Biochemist: The target is NADH dehydrogenase [ubiquinone] 1 alpha subcomplex subunit 8-B, from land plants.

Target sequence: MSSAVDATGNPIPTSAVLTASAKHIGMRCMPENVAFLKCKKNDPNPEKCLDKGRDVTRCVLGLLKDLHQKCQKEMDDYVGCMYYYTNEFDLCRKEQEAFEKVCPLK

Starting minibinder: GKKELIELFEEMLGLYVLAVLSPDEFTEVEFKKVVKQAVKAYAALKKNSKGDPQLEEYVSLTKSAVEKLIKKAKELGYEVDTTEFERIQ

The two are predicted to dock like this:
């Protein structure tokens, strides 16, 4: 079953939300992401990588909640831009800079 | 520099895991942009990785990610231009 509705009062992670947060996700969920990628690289039984996929999902959802709590306005502005231009990074650089200023990657 | 290459890898990795785990959240156009970004990351990393074990590992991981994204796109019925990826190799 889809877990897309498990936001529990948080934004549902659309492609625009995920794309706007991709750098934060890549940095802050690095161990989980690399473990998942390495599991998939070995082309294992799909059931073997389910635990690693759940680890990524848990990290991502926690991070999105944290970013939205700390930087709601700037995050929403950047997400809105991504949504309007279909996830085009080059058209949303002003919004990206504002978001990363309030919520640094580190 | 190396910092920018690491950030590019991290961004690609974030996009990769999300597109593979939640493909229904991406339209075909959006999925193709993920593929394009992953190929860009691969090109940049491969060009600048010689002699650096960390970046060489990232080249290998990014190559695998592009391959899996292309496979996923085919499973979803998406048409993906692989010309640039093939040229890099």

Structural biologist: Every structure and every effect on binding here is computed rather than measured, from a model's assessment of the interface.

Biochemist: The first mutant combines Ser22→Phe and Ser64→Asp. Binder Ser22, in a loop, has no steady target contact, while Ser64 in helix 3 touches target Lys41. Is binding diminished?

Structural biologist: No, predicted binding is greatly enhanced, and this becomes the working design. Phe22 meets target Leu18, and Asp64 stays against Lys41. Extra hydrophobic contact and complementary charge could both help, but their contributions aren't separated.

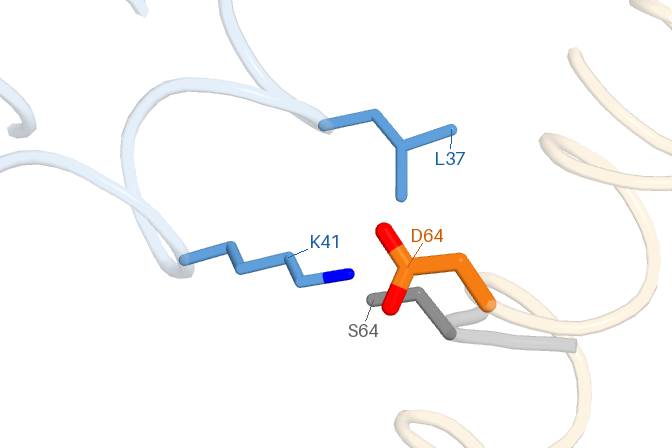
Ser64→Asp beside target Leu37 and Lys41, with the old side chain gray, the new one orange and target residues blue. Throughout, dashed lines are the polar contacts of just the one model drawn; the text follows the consensus of the predictions, so the two can differ.

Biochemist: Binder Leu61, in helix 3, rests against target Leu37 and Lys38. Does the Leu61→Asp mutant bind less well than the working design?

Structural biologist: No, about as well in the prediction, and it isn't kept. Asp61 still touches Leu37 and forms a salt bridge with Lys38, perhaps offsetting a bridge lost between binder Glu7 and target Lys23.

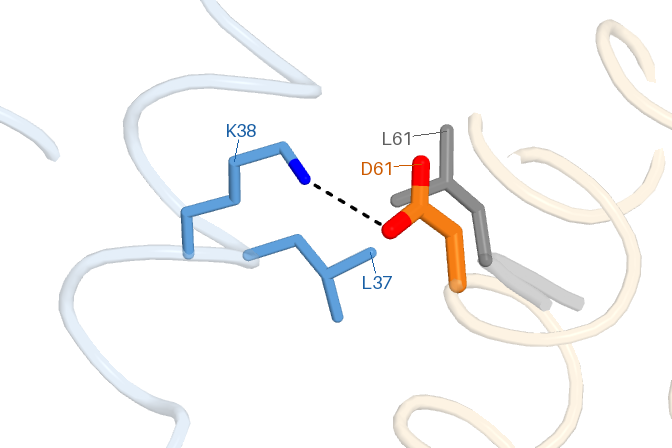
Leu61→Asp with target Leu37 and Lys38.

Biochemist: In helix 1, Glu10 lies against target Gly26, Met27 and Met30. Does Glu10→Val favor binding or disfavor it?

Structural biologist: The prediction favors it, so it joins the working design. Val10 keeps Gly26 and Met27 but lets go of Met30. This nonpolar patch probably prefers a hydrophobic neighbor to a carboxylate.

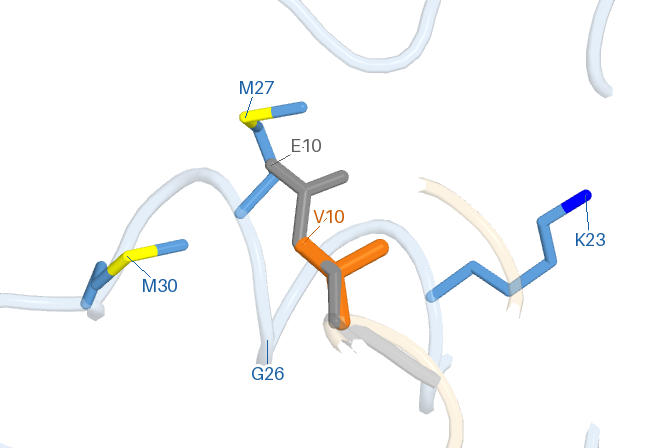
Glu10→Val with target Gly26, Met27 and Met30.

Biochemist: Suppose that valine changes through Val10→Tyr, together with Ala65→Val, where helix 3 touches target Leu37. Would this be a poorer binder?

Structural biologist: No, it's expected to be about as good, and neither mutation stays. Tyr10 adds target Met30 to Gly26 and Met27, while Val65 keeps Leu37. The extra bulk seems to fit without adding much.

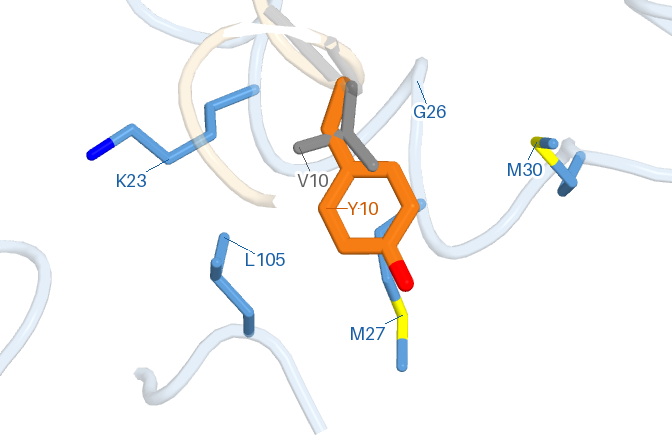
Val10→Tyr with target Gly26, Met27 and Met30.

Biochemist: Glu11, in helix 1, contacts target Lys23. Is Glu11→Pro an upgrade?

Structural biologist: No, a large predicted downgrade, so Glu11 stays. Pro11 still touches Lys23, but binder Glu7 loses its salt bridge to that lysine. Proline cannot donate a backbone hydrogen bond and likely distorts the helix.

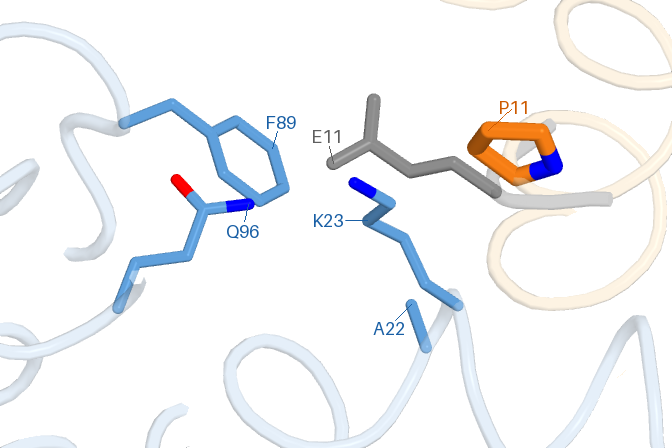
Glu11→Pro with target Ala22, Lys23 and Phe89.

Biochemist: Lys33 in helix 2 hydrogen-bonds to target Thr86's backbone and forms a salt bridge with target Glu88. Lys71 in helix 3 has no consistent target partner. How do Lys33→Trp and Lys71→Tyr together alter recognition?

Structural biologist: Modelled recognition worsens sharply, and both are dropped. Trp33 trades those polar bonds for contact with target Phe89, while Tyr71 remains unengaged. Losing the bonds is the likelier cause, though neither mutation appears alone.

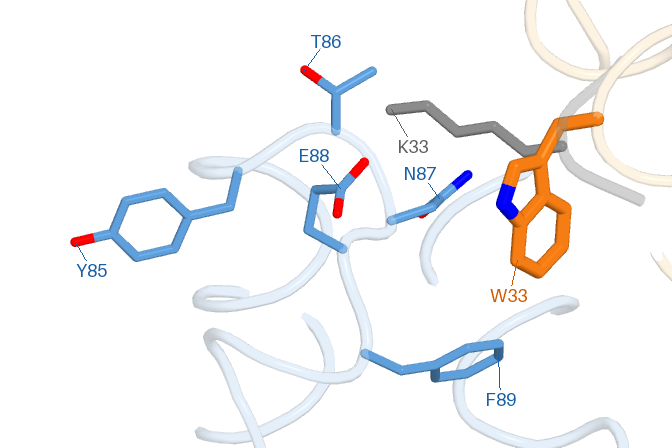
Lys33→Trp with target Thr86, Glu88 and Phe89.

Biochemist: Next come Glu11→Gln, beside target Lys23, and Lys68→Asp. Lys68, in helix 3, touches target Lys41 and hydrogen-bonds to target Leu37's backbone. Is binding diminished in this mutant?

Structural biologist: No, it's predicted to be enhanced, and both carry forward. Gln11 touches target Lys23 and Phe89. Asp68 forms a salt bridge with target Lys40, and binder Asp64 gains one with Lys41. Replacing a positive charge near these lysines plausibly helps, though Gln11 may share the credit.

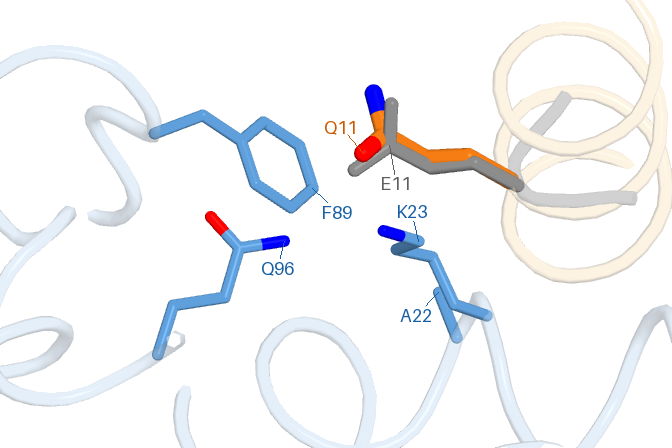
Glu11→Gln with target Lys23 and Phe89.

Biochemist: In helix 1, Leu15 contacts target Thr19, Ala22 and Phe89, and Leu21 contacts target Phe36, Gly53 and Val56. Does a mutant with Leu15→Ser and Leu21→Glu bind less well?

Structural biologist: No, computed binding is about equal, and the leucines remain. Ser15 only grazes Ala22 and Phe89, and Glu21 loses Val56. These thinner contacts don't explain the tolerance.

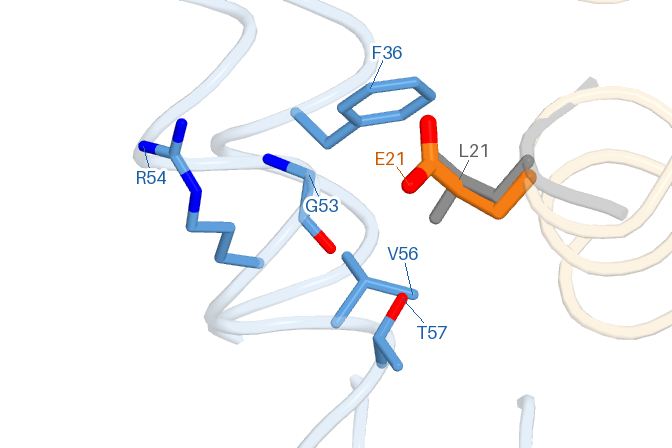
Leu21→Glu with target Phe36, Gly53 and Val56.

Biochemist: Glu30 in helix 2 hydrogen-bonds to target Ser15 and touches target Thr86. Does Glu30→Lys favor binding or disfavor it?

Structural biologist: Neither, the prediction suggests, so Glu30 stays. Lysine preserves both interactions, presumably because a serine hydroxyl can either donate or accept a hydrogen bond.

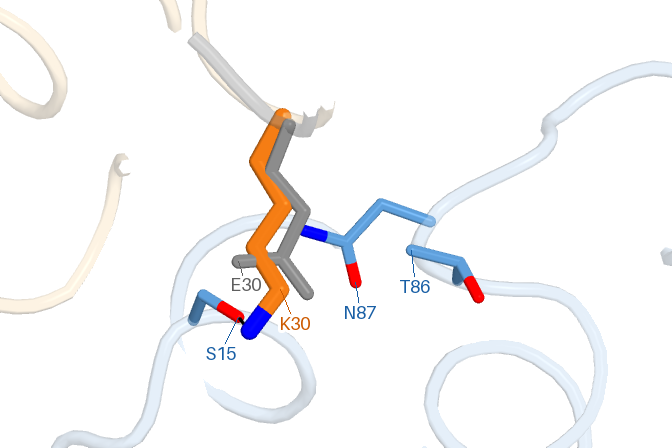
Glu30→Lys with target Ser15, Thr86 and Asn87.

Biochemist: The binder's loop residue Phe26 sits against target Ser15 and Leu18. Would Phe26→His make a poorer binder?

Structural biologist: No, it's modelled as about equally good, and isn't adopted. His26 keeps Ser15 but loses Leu18, suggesting that contact is dispensable.

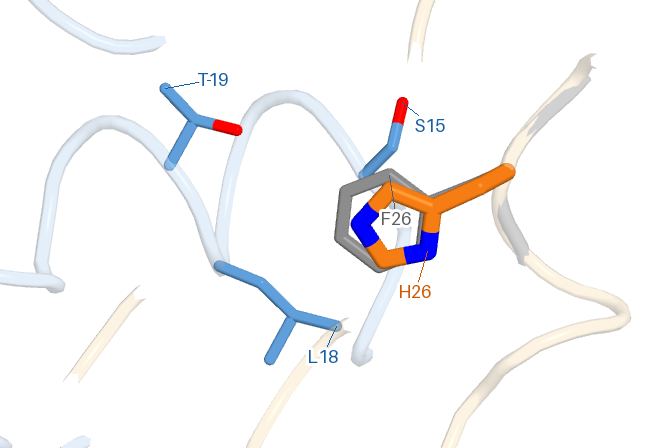
Phe26→His with target Ser15, Leu18 and Thr19.

Biochemist: Along helix 1, Gln11 touches target Lys23 and Phe89, and Val17 touches target Asn33 and Val56. Is Gln11→Asp with Val17→Ile an upgrade?

Structural biologist: No, a predicted downgrade, so neither is kept. Ile17 adds target Phe36. Asp11 loses Phe89 and forms a salt bridge with Lys23, while binder Glu7 loses its own. The acids may compete, or isoleucine may crowd its site; this pair can't tell us which.

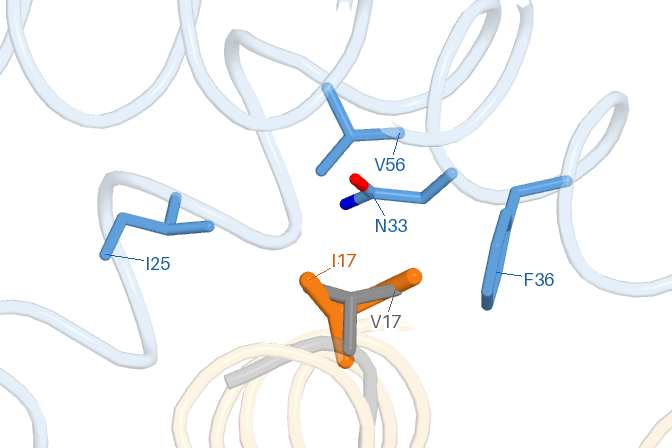
Val17→Ile with target Asn33, Phe36 and Val56.

Biochemist: Val10 meets target Gly26 and Met27, and Gln37 in helix 2 meets target Phe89. How does Val10→Phe with Gln37→Tyr alter recognition?

Structural biologist: Predicted recognition is essentially unchanged, and the working design stands. Both rings keep the old residues' partners, again suggesting that position 10 needs no more bulk than valine.

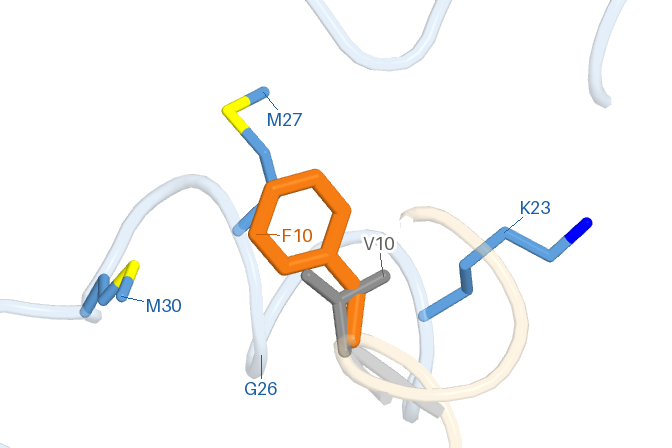
Val10→Phe with target Gly26 and Met27.

Biochemist: Gly14 in helix 1 just brushes target Ala22, Ile25 and Gly26, while binder Phe22 contacts target Leu18 and Thr57. Is binding diminished with Gly14→Ala and Phe22→Gly?

Structural biologist: No, it's undiminished in the prediction, though the pair isn't retained. Ala14 settles against Ala22 and Ile25, while Gly22 makes no lasting contact. A gain may balance a loss, or the phenylalanine may matter little.

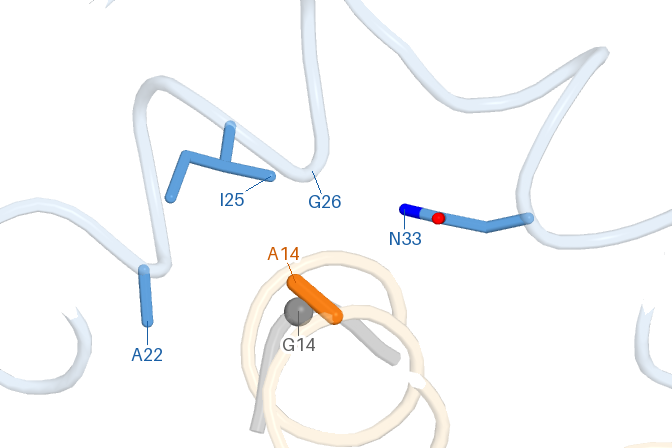
Gly14→Ala with target Ala22, Ile25 and Gly26.

Biochemist: Glu57, in helix 3, scarcely reaches target Lys38. Does the Glu57→Arg mutant bind less well?

Structural biologist: No, it's expected to bind about as well, and Glu57 stays. Arg57 finds no stable partner, so this position is probably too peripheral for charge to matter.

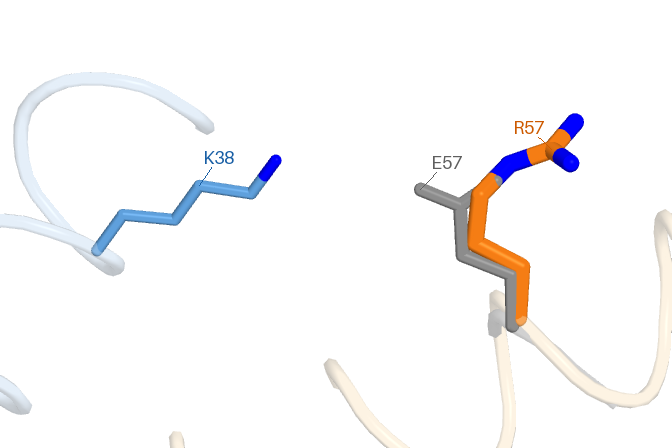
Glu57→Arg with target Lys38.

Biochemist: Val20 in helix 1 leans on target Phe36. Does Val20→Met favor binding or disfavor it?

Structural biologist: Neither, as modelled, so valine remains. Methionine meets the same ring, and either hydrophobic side chain seems sufficient.

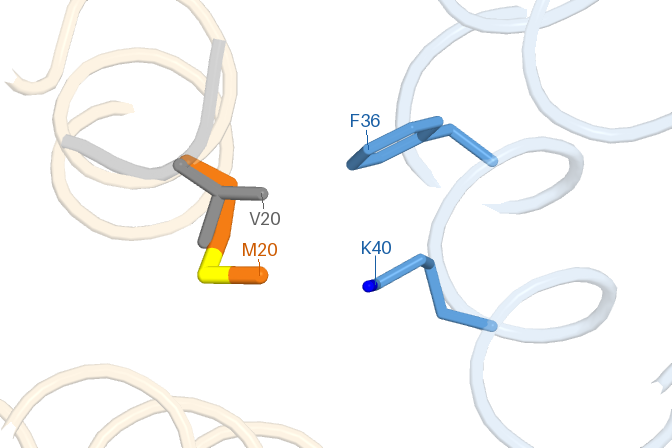
Val20→Met with target Phe36 and Lys40.

Biochemist: Leu13, also in helix 1, touches target Asn33. Suppose Leu13→Tyr were present. Would the binder be poorer?

Structural biologist: Yes, it's predicted to be poorer, and the mutation is dropped. Tyr13 contacts target Leu37 instead, while binder Phe9, Tyr16 and Val17 lose target Met30, Phe36 and Val56, respectively. The rigid ring may unseat its neighbors.

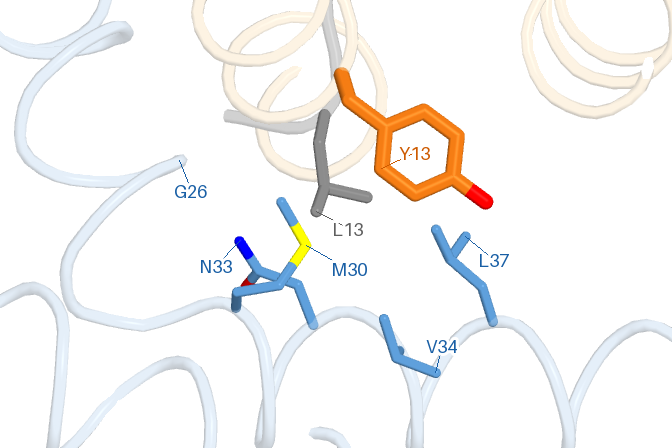
Leu13→Tyr with target Met30, Asn33 and Leu37.

Biochemist: Take Leu13→Met at that same site, with Glu25→Ser, where the binder's loop touches target Pro13 and Leu18. Is that an upgrade?

Structural biologist: No, more of a predicted sidegrade, and it isn't kept. Met13 reaches target Met30, Asn33, Val34 and Leu37, and Ser25 hydrogen-bonds to the backbones of target Pro13 and Ser15. Flexible methionine may fit where tyrosine struggles, but the added contacts bring no clear gain.

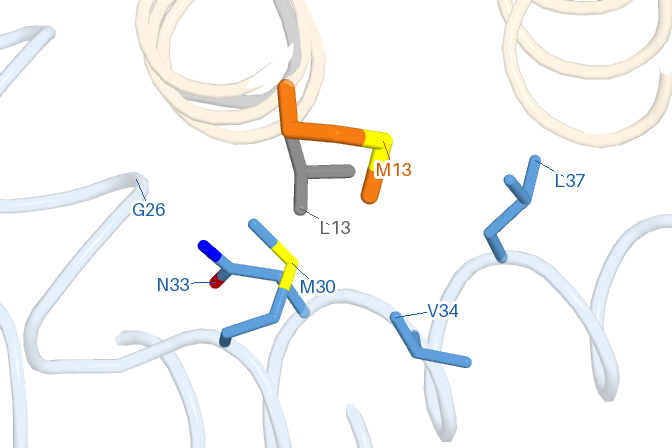
Leu13→Met with target Met30, Asn33, Val34 and Leu37.

Biochemist: Which design comes out best overall?

Structural biologist: The working design carrying Glu10→Val, Glu11→Gln, Ser22→Phe, Ser64→Asp and Lys68→Asp. Its predicted binding is far better than the start's, and its interface is modelled with confidence.

Final sequence: GKKELIELFVQMLGLYVLAVLFPDEFTEVEFKKVVKQAVKAYAALKKNSKGDPQLEEYVSLTKDAVEDLIKKAKELGYEVDTTEFERIQ

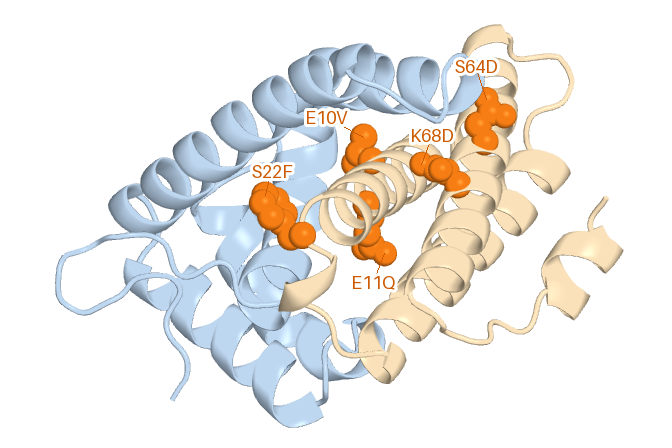
The final complex, with the target pale blue, the binder pale orange and side chains that differ from the start as orange spheres.

Biochemist: So what does this target want from a binder?

Structural biologist: The predictions favor a largely hydrophobic face on helix 1, with Val10 against target Gly26 and Met27, and positions 13 to 21 covering the surface around target Ala22, Phe36 and Val56. Around that face, they favor complementary charges: Asp64 and Asp68 opposite target Lys41 and Lys40, Lys33 opposite target Glu88, and Glu7 opposite target Lys23, with neutral Gln11 nearby. Much of that evidence comes from paired mutations, so individual credit is uncertain.

They argue against proline at binder position 11, glutamate at 10, tyrosine at 13, the Asp11 and Ile17 combination, and probably tryptophan at 33. Positions 20, 26, 30, 57 and 61 tolerate the substitutions considered, and extra contacts alone don't reliably improve predicted binding.